Editing a minibinder against phosphopantetheine adenylyltransferase

The surface of phosphopantetheine adenylyltransferase that this binder covers has a charged end, rich in arginine, lysine and serine, and a greasier end made of tyrosine, methionine and leucine. Between them lies a pocket lined by strand residues. The binder, an 85-residue miniprotein, lays its first helix across all three regions. Nothing here is measured in a laboratory: every structure and outcome is a computed prediction.

Target sequence: MKVVYPGSFDPVTNGHMDIILRAAKIFDEVVVCILRNNSKRYLFDVNERIELLEELLYDYDNVKVVNYSGLLIDFVEENNIDAIIRGIRAISDYETELQYAQMNKFYSKTKVETMFMVAQPEMSYLSSSIVKEIASFGRDVSSLVPENVAKKIKDKFK

Starting binder: DEDDESNLSEDEDEFLREEMYGLYKLHNKRVQESLSPEQKRIAKKYFKAFLRQIKGKNAKGMARIEKRLHAAFQAELRAKGLPLQ

The binder's acidic E10, D11, E12 and E14 meet the charged end, its F15 occupies the pocket, and its later helical turns run along target Y100, M103 and Y107. Each mutant is made from the best design so far, the incumbent, and compared with it. Edits carry forward only when a mutant becomes the incumbent.

In terms of binding the target, E19D+M20V+R30K is predicted to make the binder far inferior to the starting design. Binder E19 hydrogen-bonds to target Y100 and the L72 backbone, binder M20 rests against target Q99, Y100 and M103, and binder R30 reaches the backbone of target Y107. Every replacement is shorter, so lost reach is a plausible cause, but the mutant cannot be placed reliably and no one edit can be blamed.

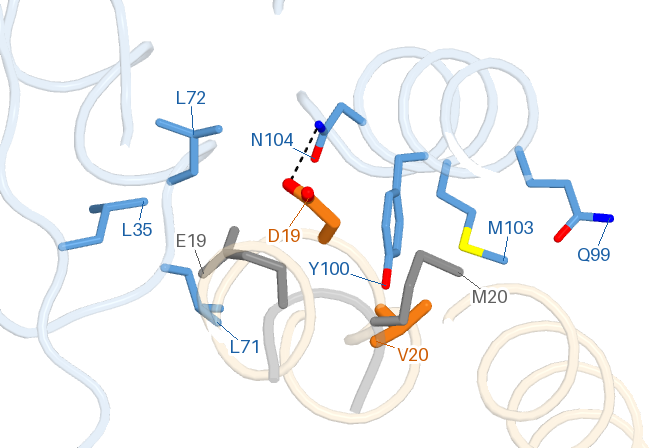
E19D+M20V near target L72, Y100 and M103, with old side chains gray, new ones orange and target residues blue. Throughout, dashed lines are the polar contacts of just the one model drawn; the text counts only contacts that most of the models share.

Applied to the incumbent, E12Y+L23Q+L26I strongly disfavors predicted binding. The binder gives up the charge that pairs E12 with target R86, and a polar amide replaces L23 amid target L71, Y100 and M103. Binder L26, beside target L71 and Y107, changes shape. Any of these could be costly, and no trustworthy complex emerges to distinguish them.

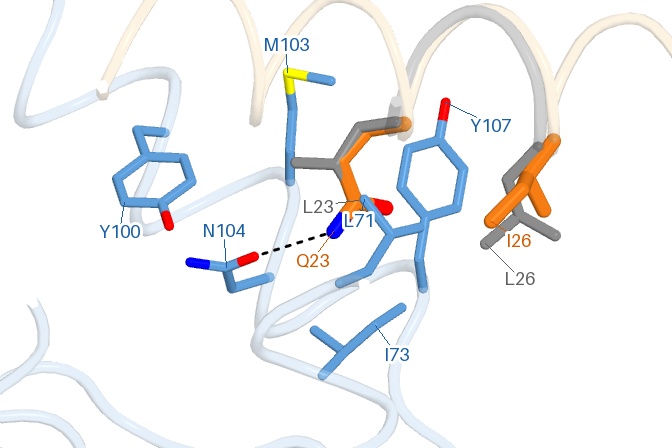
L23Q+L26I beside target L71, Y100, M103 and Y107.

Should L16A be made, recognition of the target is expected to continue about unaltered, and the incumbent stays. Binder L16 touches target T96, E97 and Y100, whereas alanine reaches only Y100. Polar contacts also shift: binder D11 loses its salt bridges, while binder E12 gains hydrogen bonds to target H16 and R86. The leucine's bulk appears dispensable.

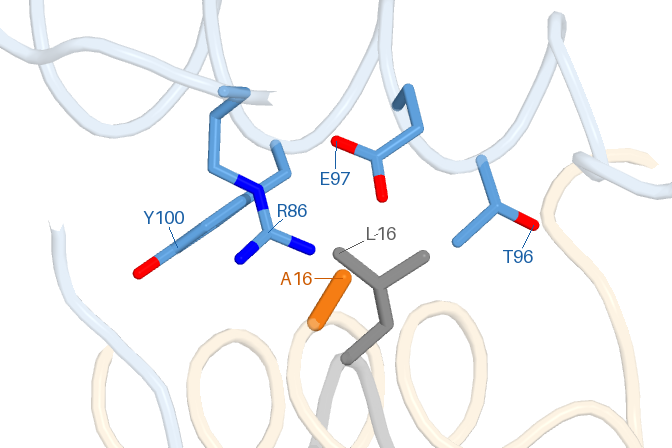
L16A with target R86, T96, E97 and Y100.

For binding the target, S9D+E19Q+M20I is computed to make the binder superior, and this mutant becomes the incumbent. In the loop before the first helix, binder S9 only grazes target S129; D9 forms a salt bridge with target R89, taking over from binder E10, and lies against target I91 and S127. Binder Q19 keeps the glutamate's hydrogen bonds and adds one to the backbone of target G70, plausibly because an amide can donate as well as accept. Binder I20 holds target Q99 and Y100 but lets go of M103, while binder L23 extends to target I73 and Y107. The gain belongs to the edits as a set.

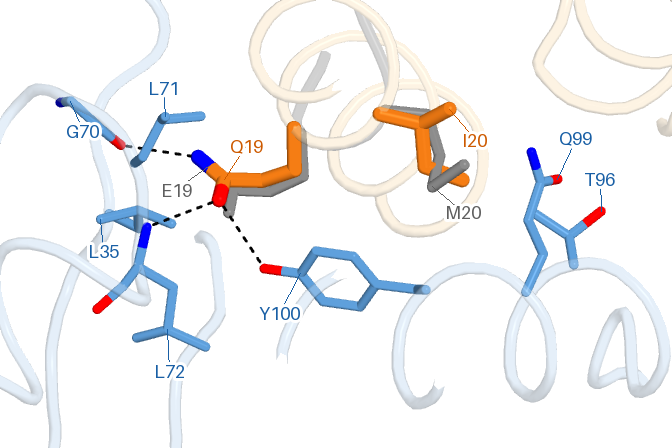
E19Q+M20I among target G70, L72, Q99 and Y100.

Applied to the new incumbent, N7D is predicted to be binding-neutral and is not kept. Neither side chain makes lasting contact with the target from this binder loop position, so the added charge presumably finds no partner.

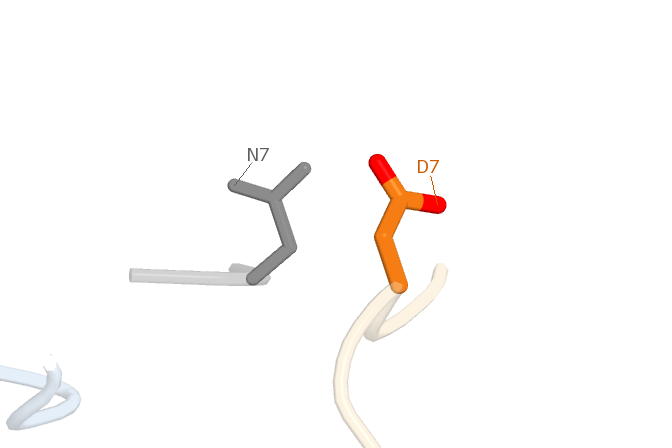
N7D, with the old binder laid onto the new pose and no target residue near enough to draw.

Should E14K+H27W+A59Q be made, modelled recognition will deteriorate sharply. Reversing the charge of binder E14 removes its salt bridge to target K40, leaving a lysine that just brushes target N37. Binder W27 still leans on target Y107 but lacks the histidine's hydrogen bond. In the binder's third helix, residue 59 moves from target T96 to Q99. The lost polar pairings are likely causes, though neither is tested alone.

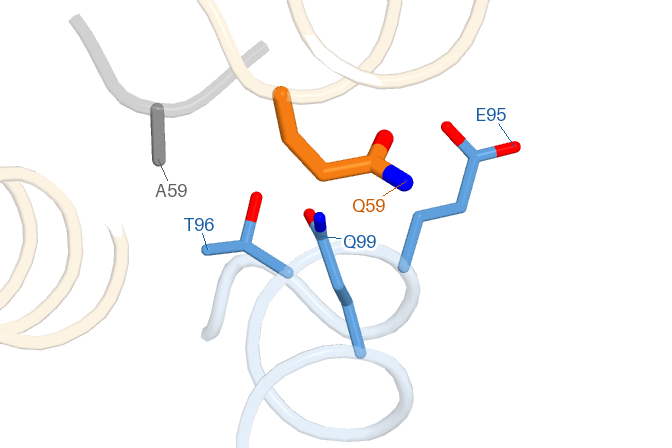
A59Q next to target E95, T96 and Q99.

In predicted binding, E14R+F15K+Y24F leaves the binder far inferior to the incumbent, with no dependable placement. Binder position 14 again turns positive beside target K40, and binder Y24 loses the hydroxyl available to bond with target Q99. A flexible, charged lysine also replaces the F15 ring, which sits among target P6, G7, L35, R86 and Y100. A partly buried site next to an arginine probably suits lysine poorly.

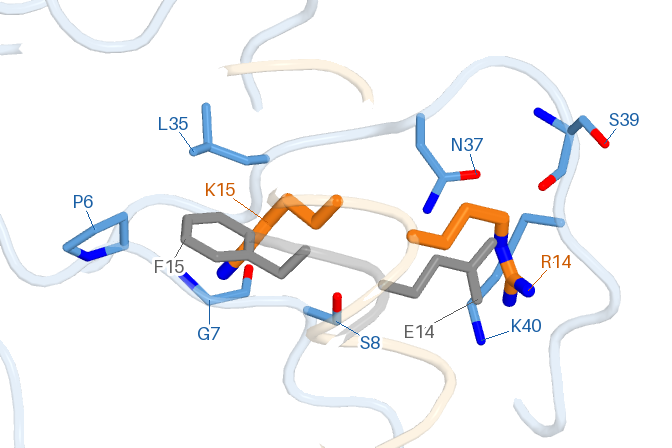
E14R+F15K with target P6, G7, L35 and K40.

Applied to the incumbent, Q19R+L23R+A59M heavily disfavors computed binding. Binder Q19 fits against the target backbone at G70 and L72, and binder L23 nestles in a hydrophobic patch; long, charged arginines seem ill suited to either place. Binder A59, against target T96, also grows. The mutant's position is too uncertain to confirm any of these explanations.

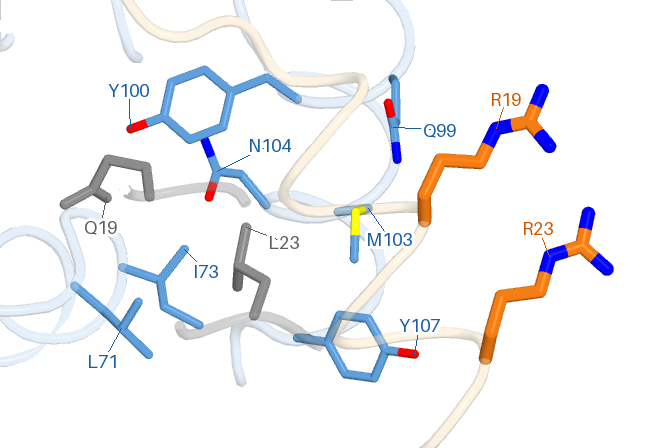
Q19R+L23R laid onto the earlier design's pose, near target L71, I73, Y100 and M103.

With D11Y+F15L+R30Y, recognition is expected to deteriorate greatly, and no reliable complex is found. Tyrosine cannot reproduce the salt bridges from binder D11 to target K40 and K132. Leucine offers the pocket less surface than binder F15, and the hydrogen bond from binder R30 to the target Y107 backbone is also put at risk.

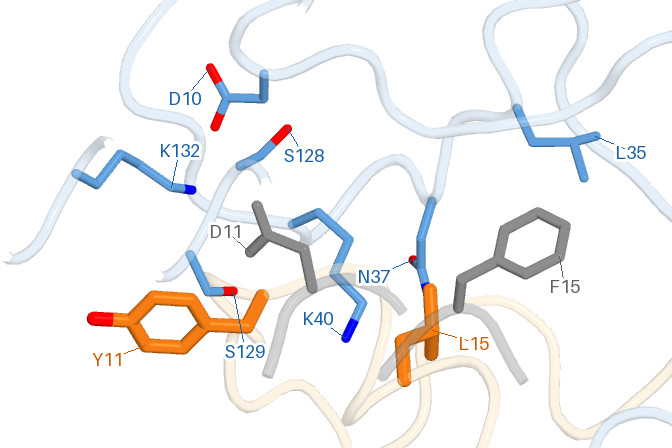
D11Y+F15L with target L35, K40, S129 and K132.

In terms of binding the target, E18H is predicted to make the binder superior, and it carries forward into a new incumbent. Both glutamate and histidine lie against target N37 from the binder's first helix, so the contacts do not explain the gain. Removing a negative charge from a very acidic stretch may help. Whatever the mechanism, this edit comes alone and earns the credit.

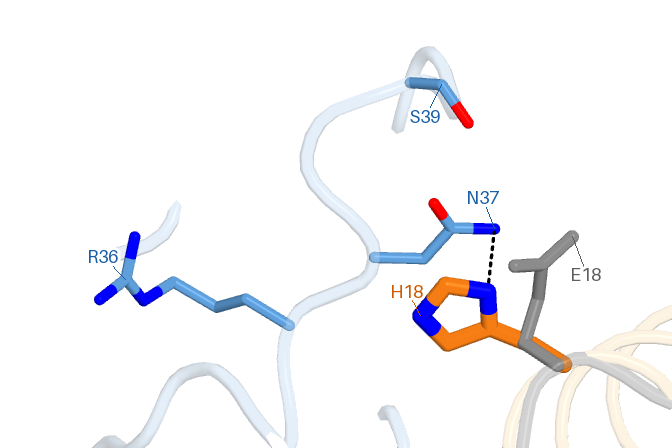
E18H beside target R36, N37 and S39.

Applied to this incumbent, D9N+D11E+Q19I strongly disfavors modelled binding and leaves the binder's placement unresolved. Binder position 9 loses the charge that pairs with target R89, and the acid facing target K40 and K132 grows longer. Isoleucine at binder position 19 cannot make the side-chain hydrogen bonds to target G70, L72 and Y100. Several polar anchors may therefore be disturbed together.

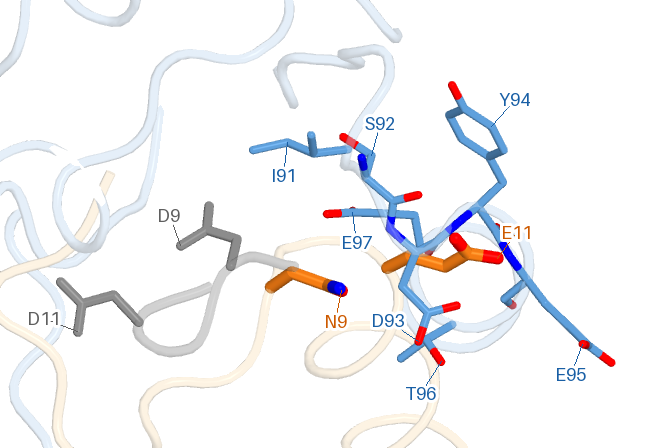
D9N+D11E laid onto the earlier design's pose, with target I91, D93, T96 and E97.

Should D9W+H18Q+Y24Q be made, predicted recognition will fall steeply. A bulky, neutral ring replaces the binder aspartate paired with target R89. Glutamines replace binder H18, beside target N37, and binder Y24, which bonds to target Q99 and covers M103. Without a credible pose, their separate costs remain unknown.

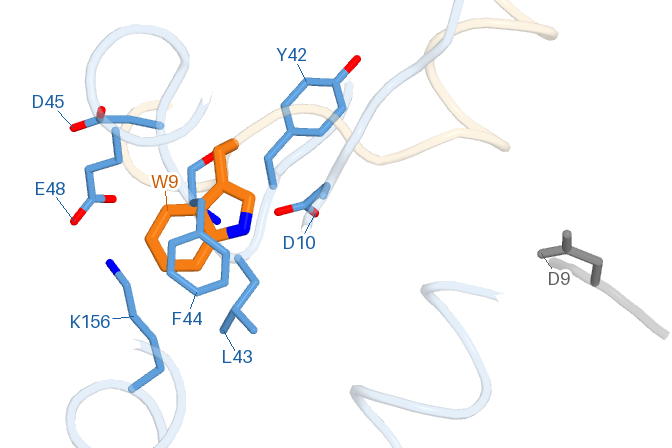
D9W laid onto the earlier design's pose, with target D10, Y42, F44 and D45.

As to computed binding, L16R makes the binder inferior to the incumbent. The arginine retains the leucine's contacts with target T96, E97 and Y100, and adds salt bridges to target D93 and E97 and a hydrogen bond to T96. However, it also comes close to the positive target R86. Repulsion and the cost of stripping water from a charge may outweigh the new bonds: more contacts need not mean a better design.

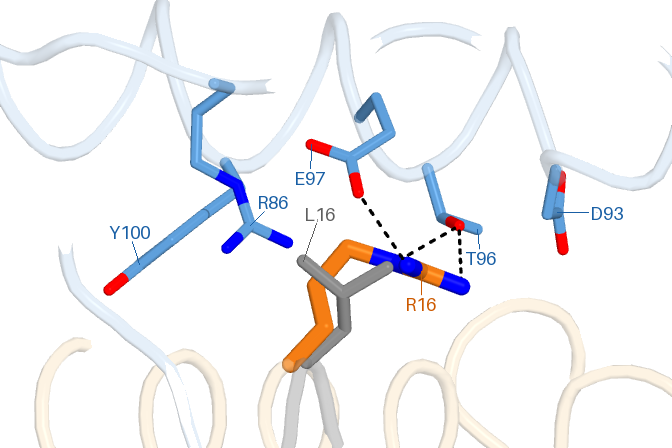
L16R among target R86, D93, T96, E97 and Y100.

Applied to the incumbent, E2D+F15E+L26D is expected to disfavor binding. Binder position 2 lies in a loop with no lasting target contact. Binder E15 bonds to the target G7 backbone and pairs with R86, perhaps partly compensating for the ring's lost contacts with target P6, L35 and Y100. Binder D26 sets a charge against the hydrophobic target L71, and nearby binder H27 and R30 lose their hydrogen bonds to target Y107.

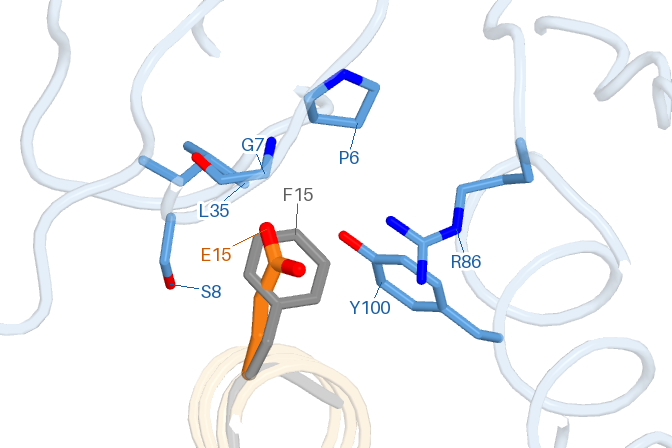
F15E with target P6, G7, L35, R86 and Y100.

Should D11E+E12M+F15I be made, recognition is predicted to deteriorate severely, with no convincing arrangement of the complex. The binder lengthens its acid near target K40 and K132, removes the one paired with target R86, and offers the pocket a branched side chain in place of a flat ring. Charge pairing and fit probably both suffer.

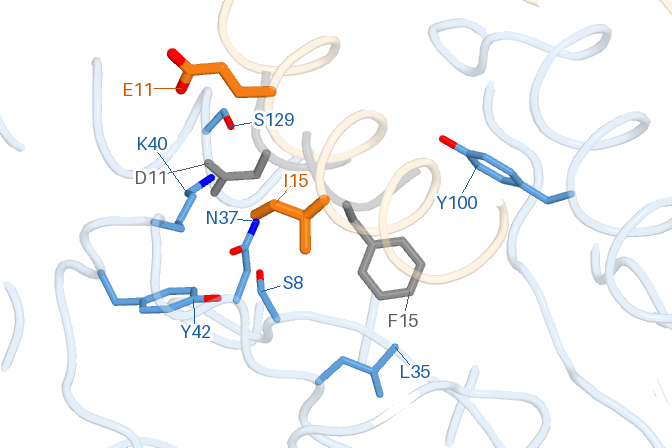
D11E+F15I near target L35, K40, Y100 and S129.

In modelled binding, L8I+F15I+H18L makes the binder far inferior to the incumbent. Binder I15 touches only L35 of the target pocket, supporting the idea that isoleucine cannot fill it as phenylalanine does. Binder loop residue 8 also leaves target I91. Binder L18 stays against target N37, but binder E14 loses its hydrogen bond there, so the pocket may be only part of the cause.

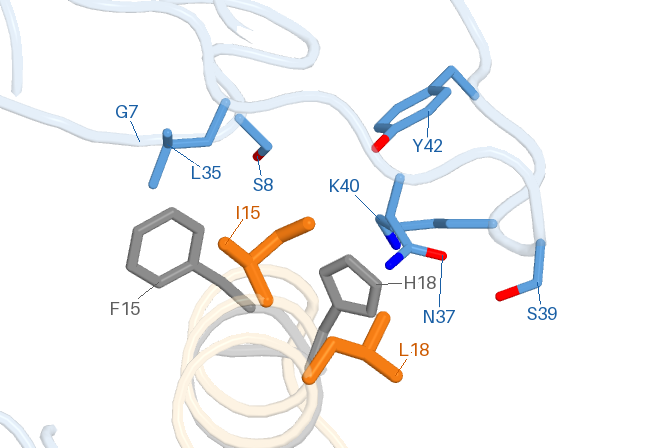
F15I+H18L with target G7, L35, N37 and K40.

Applied to the incumbent, Y21L+N28H+A49K favors predicted binding, and the mutant takes its place. Binder positions 21 and 28 lie in the first helix and 49 in the second, and none holds a contact with the target before or after. Elsewhere, binder K60 comes to rest against target D93, while binder D9 and A59 release target I91 and T96, respectively. A small adjustment of the helices is possible, but direct contacts do not explain the result.

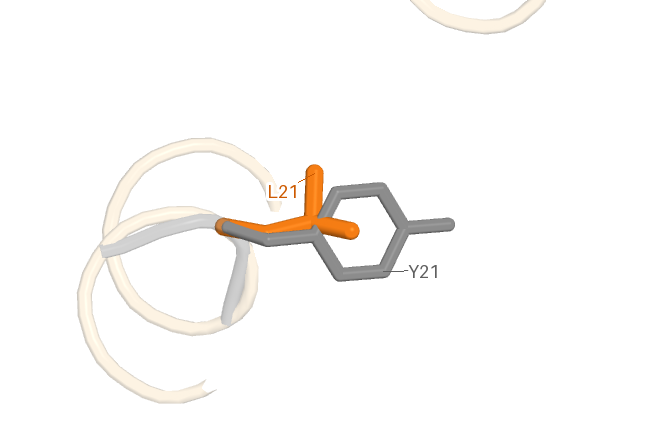
Y21L, with no target residue near enough to draw.

This design, S9D+E18H+E19Q+M20I+Y21L+N28H+A49K, is the best overall. It is predicted to bind far better than the start, and its interface is modelled with confidence.

Final binder: DEDDESNLDEDEDEFLRHQILGLYKLHHKRVQESLSPEQKRIAKKYFKKFLRQIKGKNAKGMARIEKRLHAAFQAELRAKGLPLQ

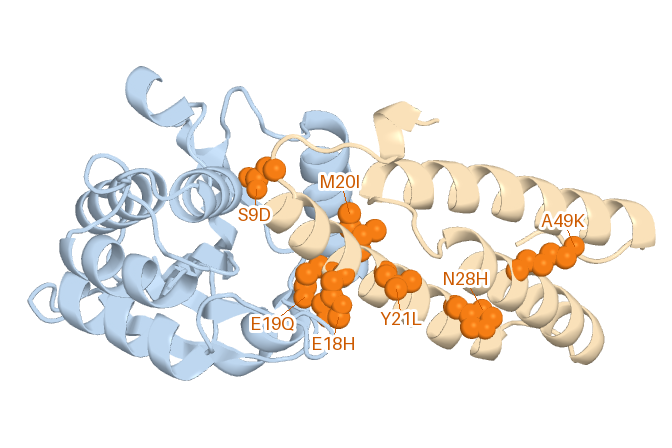
The whole final complex, with the target pale blue, the binder pale orange and side chains that differ from the start as orange spheres.

The predictions favor a helix that matches each region of this target, although most positions are tested only in combination. At the charged end, they favor binder acids: D9 for target R89, D11 for target K40 and K132, E12 for target R86, and E14 beside target N37 and K40. In the middle, they favor phenylalanine at binder position 15 to fill the pocket, histidine over glutamate at 18, and glutamine at 19 to bond with the target backbone. Along the greasier end, they favor hydrophobic binder residues at 20, 23 and 26, flanked by Y24, H27 and R30, which hydrogen-bond to target Q99 or Y107. Binder position 16 accepts leucine or alanine, and positions outside the interface can matter too. The predictions argue against arginine at 16, and against combinations that replace the F15 ring, remove or reverse the paired acids, or put polar or charged side chains at 23 and 26.